# Mutating an antibody Fv against a putative Se/S carrier protein-like domain

The site posed a problem of mixed chemistry. Its largely helical surface placed arginines and an aspartate beside methionine, tyrosine and isoleucine side chains, so a binder had to cover nonpolar groups while accommodating charges of both signs. The target was a putative Se/S carrier protein-like domain-containing protein from a Coriobacteriales bacterium. All structures and binding outcomes described here were computed, and none was measured.

Target sequence: MTNFYVLFESHTYGMALYRYCRDRNICVRISPTPRAASVCCGMSLLVSPEDIEAVRKCIEESGIAVLKVVELPQQINPKRDIYC

Starting Fv: VH: EVQLQESGPSLVKPSQTLSLTCSVTGDSVTSALWSWIRKFPGNKLEYMGYIFYDGSTEYHPSLKSRISITRDTSKNQYYLQLNSVTTEDTATYYCARDGSDYWGQGTSVTVSS VL: DIVLTQSPATLSVTPGDSVSLSCRASQSVSSILHWYQQKSHESPRLLIKYASESVSGIPSRFSGSGSGTDFTLSINSVETEDFGMYFCQQDLSSPWTFGGGTKLEIK

In silico complex, binder last:
């Protein structure tokens, strides 16, 4: 089982996309950037496989800068995902 | 429904610290980001800073040497402290959720001797 | 900082007129621009989000358009309750900023 992480250069871009998706009732969760992703911003958006296609469309529509989207094995503390 | 209410003094003397409280109901201060906004005489609006879900903060560059935003999750409140105020800090102060889909009523603060 | 320049500063109209308010950004904000109304002694009220998206509870006479750097708020057939201040706001890039406002007043 895997999840997706949307990665950003800055906290500001991450929050912008978070709000954009939330306003469209698309489930995204704020998450610490996984160690495996090796980027400078400590914030990422955690996205389930069911929702990643919708989130990719939000990225395209909004024009919000995203470093990359990575797919990783599900992490050990899924309760952090309750804010959807 | 989400509700925000500002509280604090309406008059502060120059060089003192302005301290305001935002009381939040209908949502958790840990579930989104929360901001302080002020409106100057003459109708100019300025974001002062934000506190994020994890308690980290980001401040307007012009204020970062004298501003502090904190929270108390057990009271579901967040706070503004603005040090060394001058008459130019006279404004109406608002708390708001996420960039501004919910606003408090605002509290008028005058900085005067 | 992204500067949002609103024009005109004041717009005097008769109820029933249709008007357009301008907001210009110093650099692109994509569609991450919102419009607010603020009447005397009230908190700002969100009118339009993401440049052109309607907001529940807002009369349909309010509409928005634009992307990138040039944005317009349109009010078809202004009503007396529409008089007040209008602000554009971007929250794409920190620090988040508001425009200087347009005052809509009765002629």
């Amino acid at each position: 089982m895997t999840n997706f992480y949307v990665l950003f250069e800055s906290h500001t871009y991450g929050m912008a996309l978070y709000r954009y998706c939330r306003d469209r009732n698309i489930c995204v969760r704020i998450s610490p950037t996984p160690r495996a992703a090796s980027v400078c911003c400590g914030m990422s958006l955690l996205v389930s496989p069911e929702d990643i296609e919708a989130v990719r469309k939000c990225i395209e529509e909004s024009g919000i800068a995203v470093l990359k989207v990575v797919e990783l094995p599900q992490q050990i503390n899924p309760k952090r995902d309750i804010y959807c | 429904e989400v509700q925000l209410q500002e509280s604090g003094p309406s008059l502060v003397k120059p060089s003192q610290t302005l301290s305001l409280t935002c009381s939040v109901t209908g949502d958790s201060v840990t579930s989104a980001l929360w901001s302080w906004i002020r409106k100057f005489p003459g109708n100019k609006l300025e974001y002062m800073g934000y506190i994020f879900y994890d308690g980290s903060t980001e401040y307007h560059p012009s204020l970062k040497s004298r501003i502090s935003i904190t929270r108390d999750t057990s009271k579901n409140q967040y706070y503004l402290q603005l040090n060394s105020v001058t008459t130019e800090d006279t404004a109406t102060y608002y708390c708001a959720r996420d960039g501004s889909d919910y606003w408090g009523q605002g509290t008028s603060v005058t900085v005067s001797s | 900082d992204i500067v949002l320049t609103q024009s005109p500063a004041t717009l005097s109209v008769t109820p029933g007129d249709s008007v357009s308010l301008s907001c210009r950004a110093s650099q692109s904000v994509s569609s991450i621009l919102h419009w607010y109304q603020q009447k005397s002694h009230e908190s700002p009220r969100l009118l339009i989000k993401y440049a052109s998206e309607s907001v529940s509870g807002i009369p349909s006479r309010f509409s928005g358009s634009g992307s990138g750097t040039d944005f317009t708020l349109s009010i078809n057939s202004v009503e007396t309750e529409d008089f007040g201040m209008y602000f554009c706001q971007q929250d794409l890039s920190s620090p988040w900023t508001f425009g200087g406002g347009t005052k809509l007043e009765i002629k």

Numbering runs sequentially along each chain rather than following an antibody scheme. Binder residues are marked VH or VL, and unmarked residues belong to the target.

In the starting model, VH Leu33, Phe52 and Tyr53 covered a patch formed by His11, Met15 and Ile30. VL Asp91 paired with Arg19, VH Asp98 with Arg22 and VL Glu53 with Arg24, while VL Ile32 and Leu92 lay against Ile64. Each variant was built from the current lead, initially this Fv, and compared with it.

## 1. VL D91T and L92A

When VL D91T and L92A were applied, predicted binding went down. In CDR-L3, VL Asp91 had formed a salt bridge and a backbone hydrogen bond with Arg19, and VL Leu92 had packed against Ile64. The variant could not be placed reliably on the target. Loss of the charge, the nonpolar bulk or both may have been responsible, and the starting Fv remained the current lead.

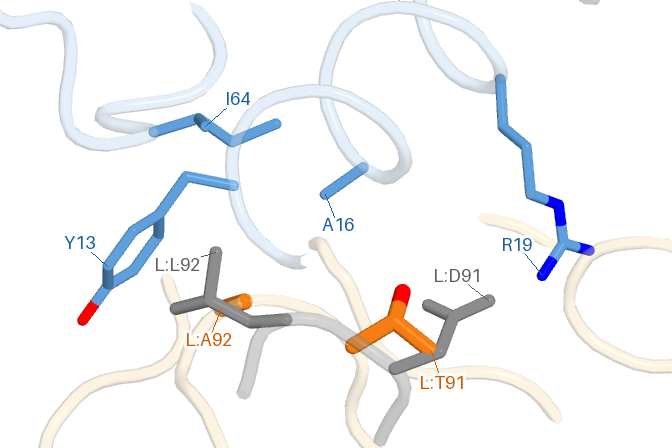
VL D91T and L92A near Tyr13, Ala16, Arg19 and Ile64, with old side chains in gray, new ones in orange and target residues in blue. These views use one predicted model apiece and draw its polar contacts as dashes; the text goes by what most predictions agree on, which may be fewer bonds.

## 2. VH A32D with VL S30G and S31A

The variant combining VH A32D with VL S30G and S31A was predicted to be an improved binder. In CDR-H1, VH Ala32 had only grazed Arg22, whereas aspartate formed a salt bridge with it. In CDR-L1, VL Gly30 gave up the serine's hydrogen bond to the Ser62 backbone, but VL Ala31 packed against Ser62 and bonded to it backbone to backbone. Either loop could have supplied the gain, and all three mutations were carried forward.

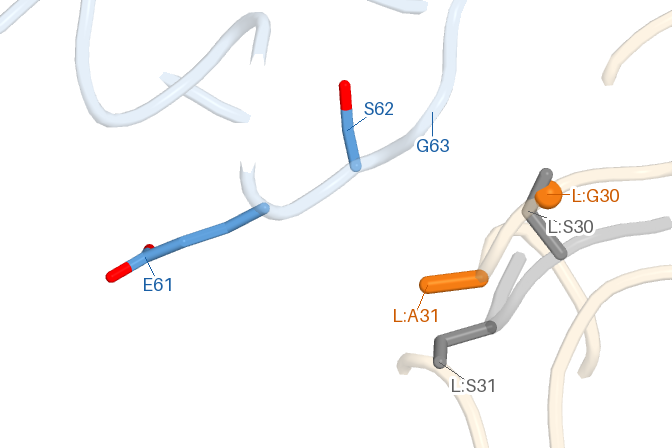
VL S30G and S31A beside Glu61, Ser62 and Gly63.

## 3. VH D98I

Predicted affinity for the VH D98I variant stayed about the same. In the current lead this CDR-H3 aspartate only brushed Arg19, as did the isoleucine, which suggested that its charge contributed little here. A backbone hydrogen bond appeared between VH Ser31 and Tyr83 without evident benefit. The mutation was not kept.

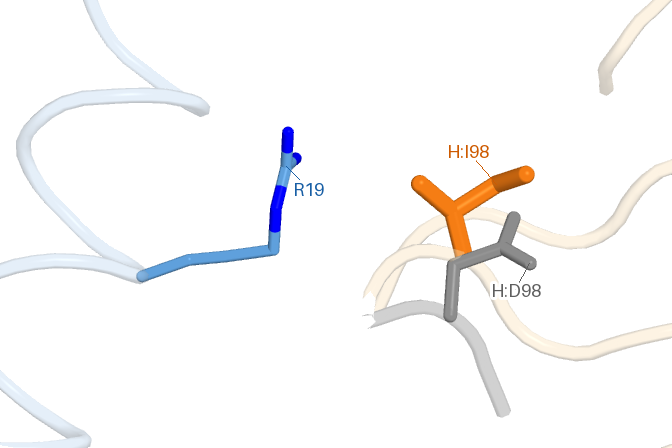
VH D98I next to Arg19.

## 4. VH L33I and Y53F with VL Y50T

Together, VH L33I, VH Y53F and VL Y50T made little difference to modelled binding. VH Ile33 packed against Met15 and Arg19, which the leucine had scarcely reached, and VH Phe53 added Tyr18 to the tyrosine's contacts with Met15, Ile30 and Tyr83. The smaller VL Thr50 still met Tyr20 but lost both packing and a hydrogen bond with Asp23. Gains and losses may have cancelled, and the current lead was unchanged.

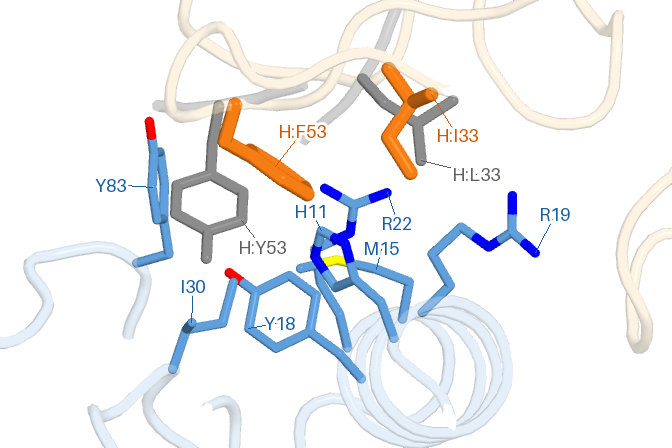
VH L33I and Y53F among His11, Met15, Tyr18, Arg19, Arg22, Ile30 and Tyr83.

## 5. VL Y50F

With VL Y50F applied, predicted binding went up. Removing this CDR-L2 hydroxyl cost the hydrogen bond to Asp23, but the ring stayed against Tyr20 and Asp23 and now reached Arg19. Framework residue VL Lys49 gained a salt bridge with Asp23, although VL Glu53 also came close to that like charge. The lysine may have been a better partner for the carboxylate than the hydroxyl was. This variant became the current lead.

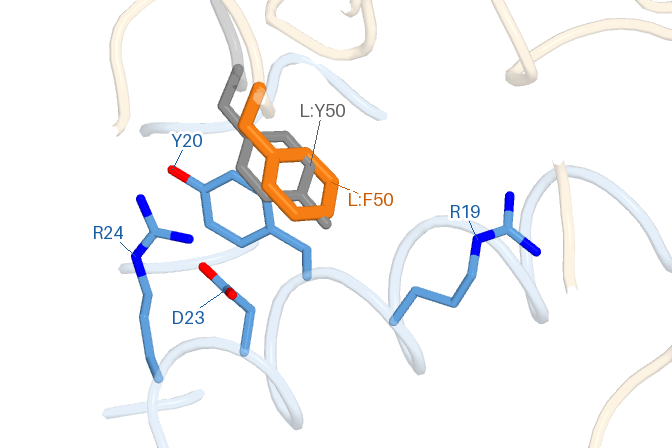
VL Y50F against Arg19, Tyr20, Asp23 and Arg24.

## 6. VL L92T and S94L

The VL L92T and S94L variant was predicted to be a severely impaired binder, and no dependable binding mode emerged. VL Leu92 had packed against Tyr13 and Ile64 while its backbone hydrogen-bonded to Thr12, a residue that VL Ser94 only skimmed. Threonine may have been too short to fill the leucine's place, or leucine too large at VL position 94. Both mutations were discarded.

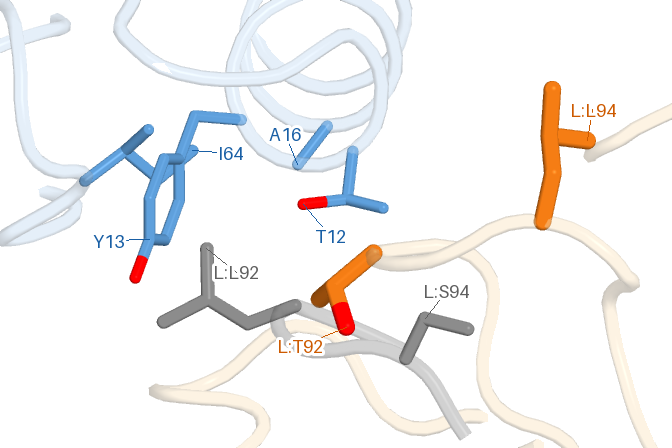
VL L92T and S94L near Thr12, Tyr13, Ala16 and Ile64.

## 7. VH D32Y with VL D91W and L92W

Predicted affinity for the variant carrying VH D32Y, VL D91W and VL L92W fell sharply. Large aromatic groups replaced the aspartates that had paired with Arg22 and Arg19, as well as the leucine against Tyr13 and Ile64. The complex could not be modelled with confidence, so lost charge and added bulk both remained possible causes. The variant was dropped.

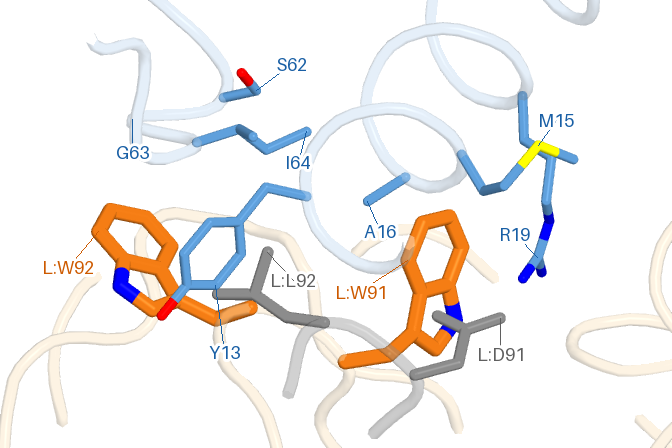
VL D91W and L92W with Tyr13, Met15, Ala16, Arg19, Ser62, Gly63 and Ile64.

## 8. VH D98I with VL Phe50 present

VH D98I, now made alongside VL Phe50, left predicted binding essentially unchanged. Aspartate and isoleucine again made only marginal contact with Arg19. The salt bridge between VH Asp32 and Arg22 disappeared without a clear penalty, a caution against treating that pair as indispensable. VH Asp98 was retained.

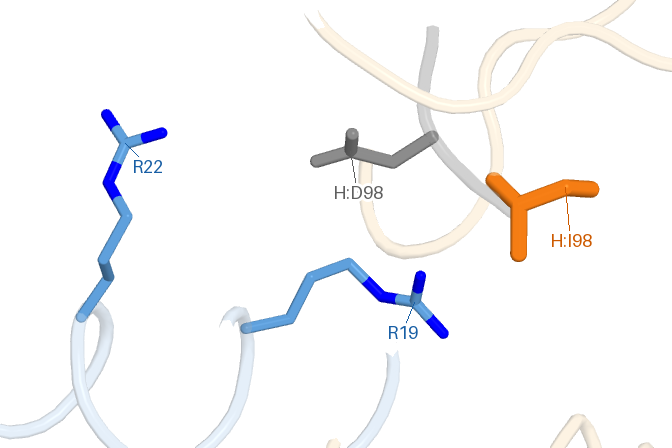
VH D98I near Arg19 and Arg22.

## 9. VH Y53F

When VH Y53F was applied alone, modelled binding went down. The CDR-H2 ring kept Ile30 but exchanged Met15 for Met43, and VL Ala31 stopped packing against Ser62. New hydrogen bonds from VH Asp54 and Ser56 to His11 evidently did not compensate. Loss of the Met15 contact may have mattered, since the same mutation had preserved it in the neutral variant 4. The tyrosine stayed.

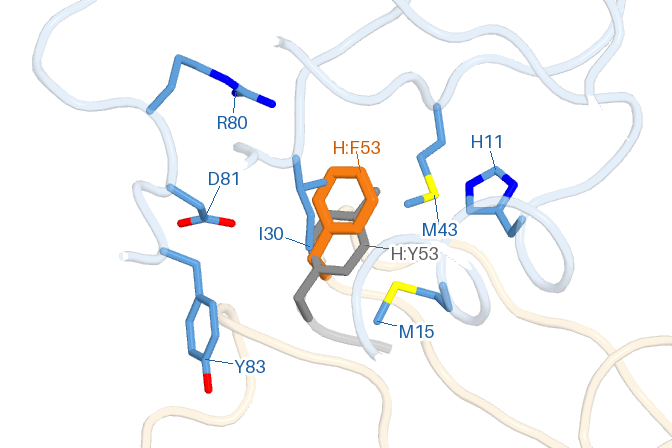
VH Y53F with His11, Met15, Ile30, Met43, Arg80, Asp81 and Tyr83.

## 10. VL S93A and W96F

The VL S93A and W96F variant was computed to be an improved binder. VL Ala93, like the serine, sat at the fringe of Thr12 and Tyr13. VL Phe96 packed against Thr12, whereas the tryptophan had made only glancing contact with Thr12 and Arg19. VH Tyr53 also gained packing and a hydrogen bond with His11. The smaller ring may have let the Fv settle closer, though its effect was not isolated. Both mutations entered the current lead.

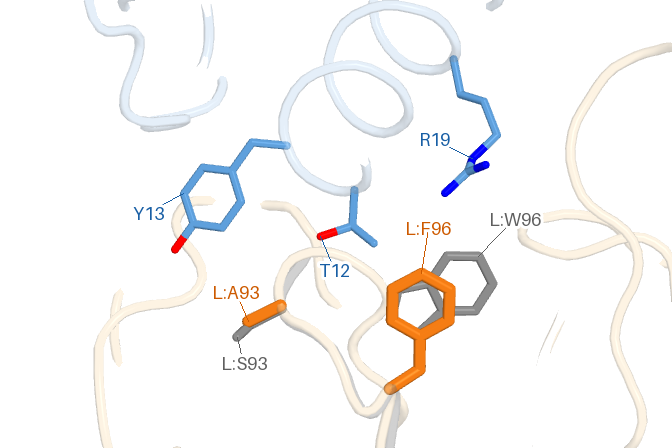
VL S93A and W96F beside Thr12, Tyr13 and Arg19.

## 11. VH D32S with VL L92Y

Predicted affinity for the VH D32S and VL L92Y variant went down steeply. VH Asp32 had by now bridged both Arg19 and Arg22, but serine merely brushed Met15. VL Tyr92 kept Tyr13 while losing Ile64 and the backbone hydrogen bond to Thr12, and VH Tyr53 left His11 and met Met43. With both charge pairing and packing disturbed, neither mutation could be singled out, and neither was kept.

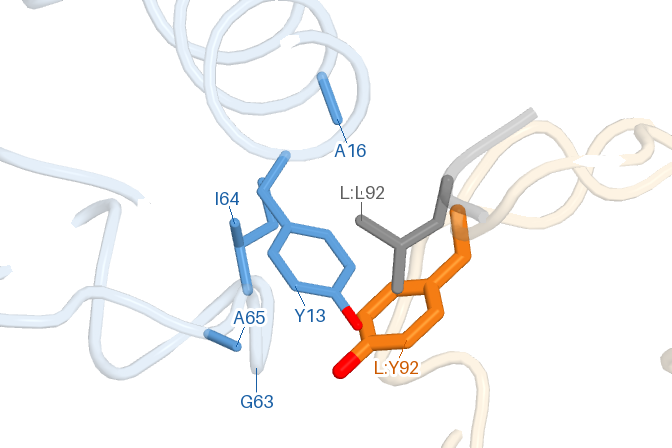
VL L92Y among Tyr13, Ala16, Gly63, Ile64 and Ala65.

## 12. VL S94A and F96W

VL S94A and F96W together made predicted binding weaker. Locally little changed, as VL position 94 still skimmed Thr12 and the restored tryptophan packed against it. Elsewhere, VH Asp32 lost its salt bridge with Arg19 and VH Tyr53 lost its hold on His11, although VH Asp98 gained packing with Arg19 and a salt bridge with Arg22. This fitted an indirect benefit of phenylalanine, but the accompanying alanine left that uncertain. The current lead was retained.

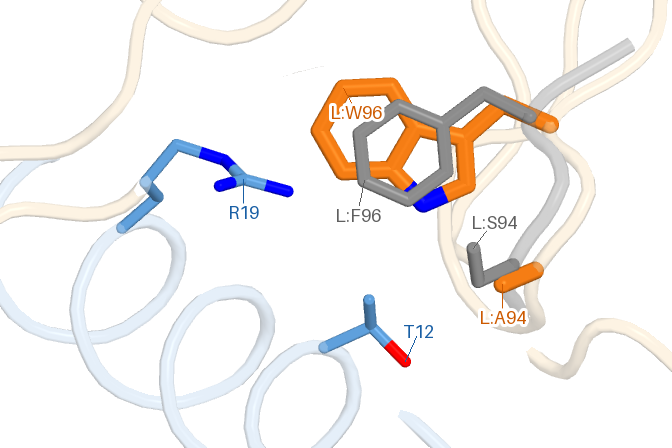
VL S94A and F96W near Thr12 and Arg19.

## 13. VH F52V with VL S94D and F96S

With VH F52V, VL S94D and VL F96S applied, predicted binding declined. VH Phe52 had covered His11, Thr12 and Met15, whereas valine only grazed Ile30. VL Ser96 made no consistent contact, and VL Asp94 lay at the edge of His11 and Thr12. The Fv shifted, bringing VH Asp32 and Leu33 to Tyr18 while breaking the links from VH Asp32 to Arg19 and VH Tyr53 to His11. Removing the aromatic rings probably loosened this end of the interface, and the variant was set aside.

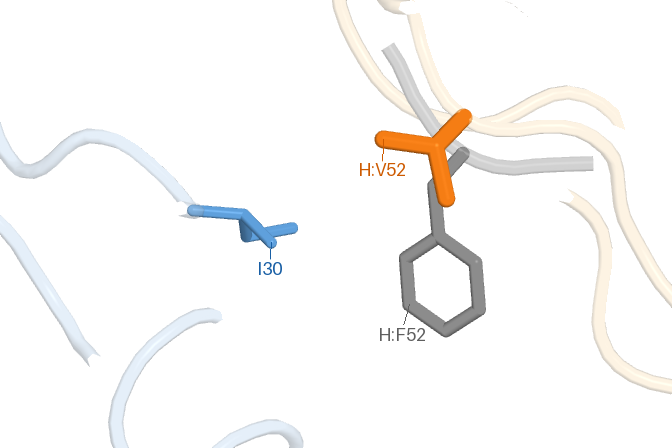
VH F52V near Ile30, with the previous binder superimposed on the new pose.

## 14. VH F52Y

The VH F52Y variant was predicted to be a roughly equivalent binder. Tyrosine preserved the packing against His11 and Met15, though not Thr12, and its hydroxyl gained no hydrogen bond to the target. Either ring therefore appeared adequate, and phenylalanine was kept.

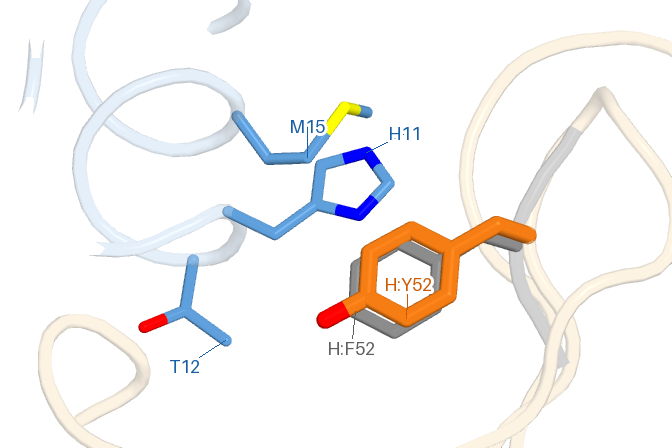
VH F52Y against His11, Thr12 and Met15.

## 15. VL F50M

Predicted affinity for the VL F50M variant went down. Phenylalanine had spanned Arg19, Tyr20 and Asp23, but methionine packed only against Tyr20. A flexible chain apparently covered this stretch of helix less well than a flat ring. Threonine had shown similarly narrow contact in variant 4, where other mutations may have masked a cost. VL Phe50 remained.

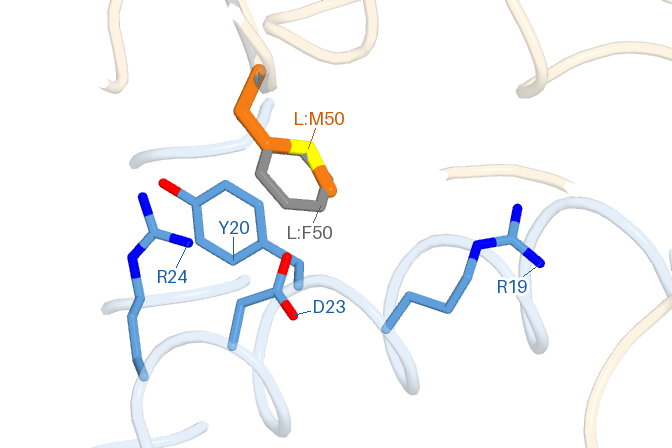
VL F50M beside Arg19, Tyr20, Asp23 and Arg24.

## 16. VL G30S, E53R and S94T

VL G30S, E53R and S94T together made modelled binding much weaker. VL Glu53 had paired with Arg24 while lying near the like-charged Asp23. Arginine reversed this arrangement, pairing with Asp23 but packing against the positive Arg24. VL Ser30 gained packing and a hydrogen bond to the backbone of Gly63, and VL Thr94 remained peripheral to Thr12. Repulsion from Arg24 was a plausible cause, though the contacts did not fully explain so large a loss. None of the mutations was adopted.

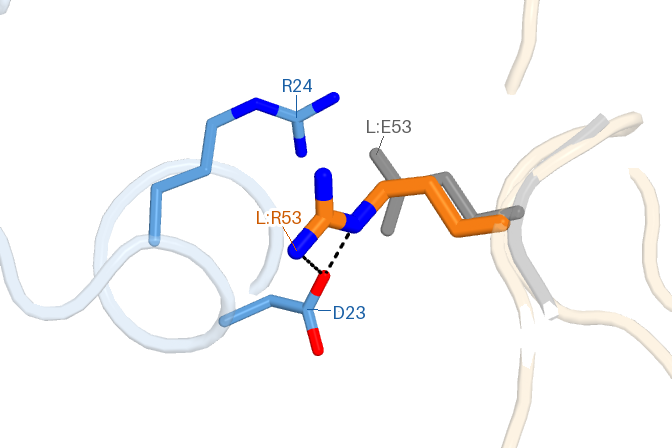
VL E53R beside Asp23 and Arg24.

## 17. VH D32Y and L33N with VL I32E

When VH D32Y, VH L33N and VL I32E were applied, predicted binding dropped markedly, and no credible pose was obtained. The mutations removed the carboxylate serving Arg19 and Arg22, and put polar groups where VH Leu33 had met Met15 and VL Ile32 had met Ile64. Each was a plausible chemical mismatch, and the variant was discarded.

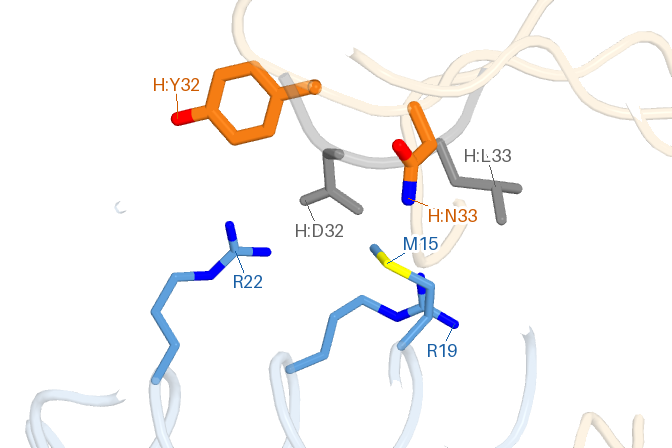
VH D32Y and L33N near Met15, Arg19 and Arg22, with the variant superimposed on the earlier design's pose.

## 18. VL A93W

The VL A93W variant was predicted to be a greatly impaired binder. Tryptophan packed against Tyr13, where alanine had only skirted Thr12 and Tyr13. That added contact did not explain the loss, although the bulky indole may have hindered the seating of CDR-L3. Alanine was retained.

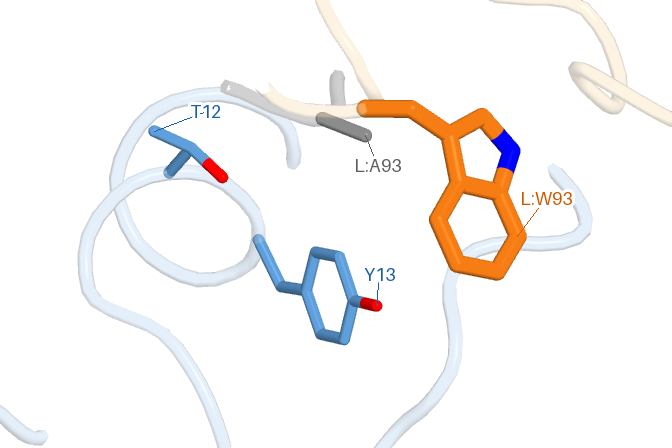
VL A93W next to Thr12 and Tyr13.

## The resulting design and the target's preferences

Variant 10 was the best design overall, with a confidently modelled interface and far better predicted binding than the starting Fv. It carried VH A32D and VL S30G, S31A, Y50F, S93A and W96F.

Final Fv: VH: EVQLQESGPSLVKPSQTLSLTCSVTGDSVTSDLWSWIRKFPGNKLEYMGYIFYDGSTEYHPSLKSRISITRDTSKNQYYLQLNSVTTEDTATYYCARDGSDYWGQGTSVTVSS VL: DIVLTQSPATLSVTPGDSVSLSCRASQSVGAILHWYQQKSHESPRLLIKFASESVSGIPSRFSGSGSGTDFTLSINSVETEDFGMYFCQQDLASPFTFGGGTKLEIK

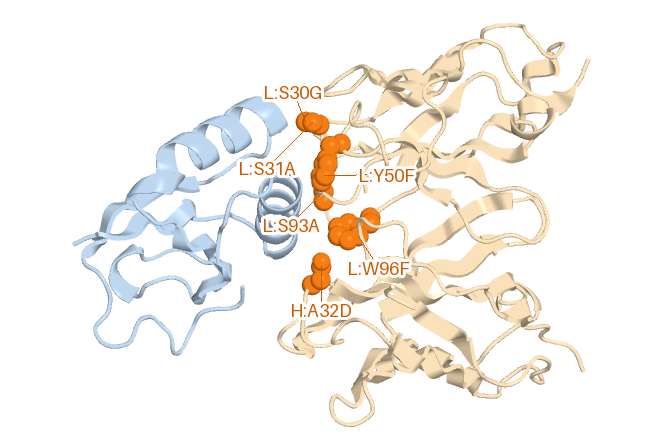
The final complex, with the target in pale blue, the binder in pale orange and side chains that differ from the start as orange spheres.

The predictions favored carboxylates facing the target's arginines: VH Asp32 for Arg19 and Arg22, VL Asp91 for Arg19 and VL Glu53 for Arg24. Every variant that replaced one of these fared worse, although always alongside other mutations. VH Asp98 also paired with Arg19 in the final model but had tolerated isoleucine in earlier leads.

Around these charges, the models favored aromatic rings. Phenylalanine at VL 50 outperformed tyrosine and methionine across Arg19, Tyr20 and Asp23, with VL Lys49 pairing with the aspartate. The His11 and Met15 patch accepted phenylalanine or tyrosine at VH 52 and preferred tyrosine at VH 53. With less certainty, Thr12 was best served by phenylalanine at VL 96. Aliphatic side chains completed the interface, with VH Leu33 on Met15, VL Ile32 on Ile64, VL Leu92 against Tyr13 and Ile64, and VL Ala31 close to Ser62.

The predictions argued most directly against bulk at VL 93, where a small residue was favored. On the evidence of combined mutations, they also disfavored replacing VL Leu92, stripping the rings from VH 52 and VL 96, placing polar groups against Met15 or Ile64, and presenting a positive charge to Arg24.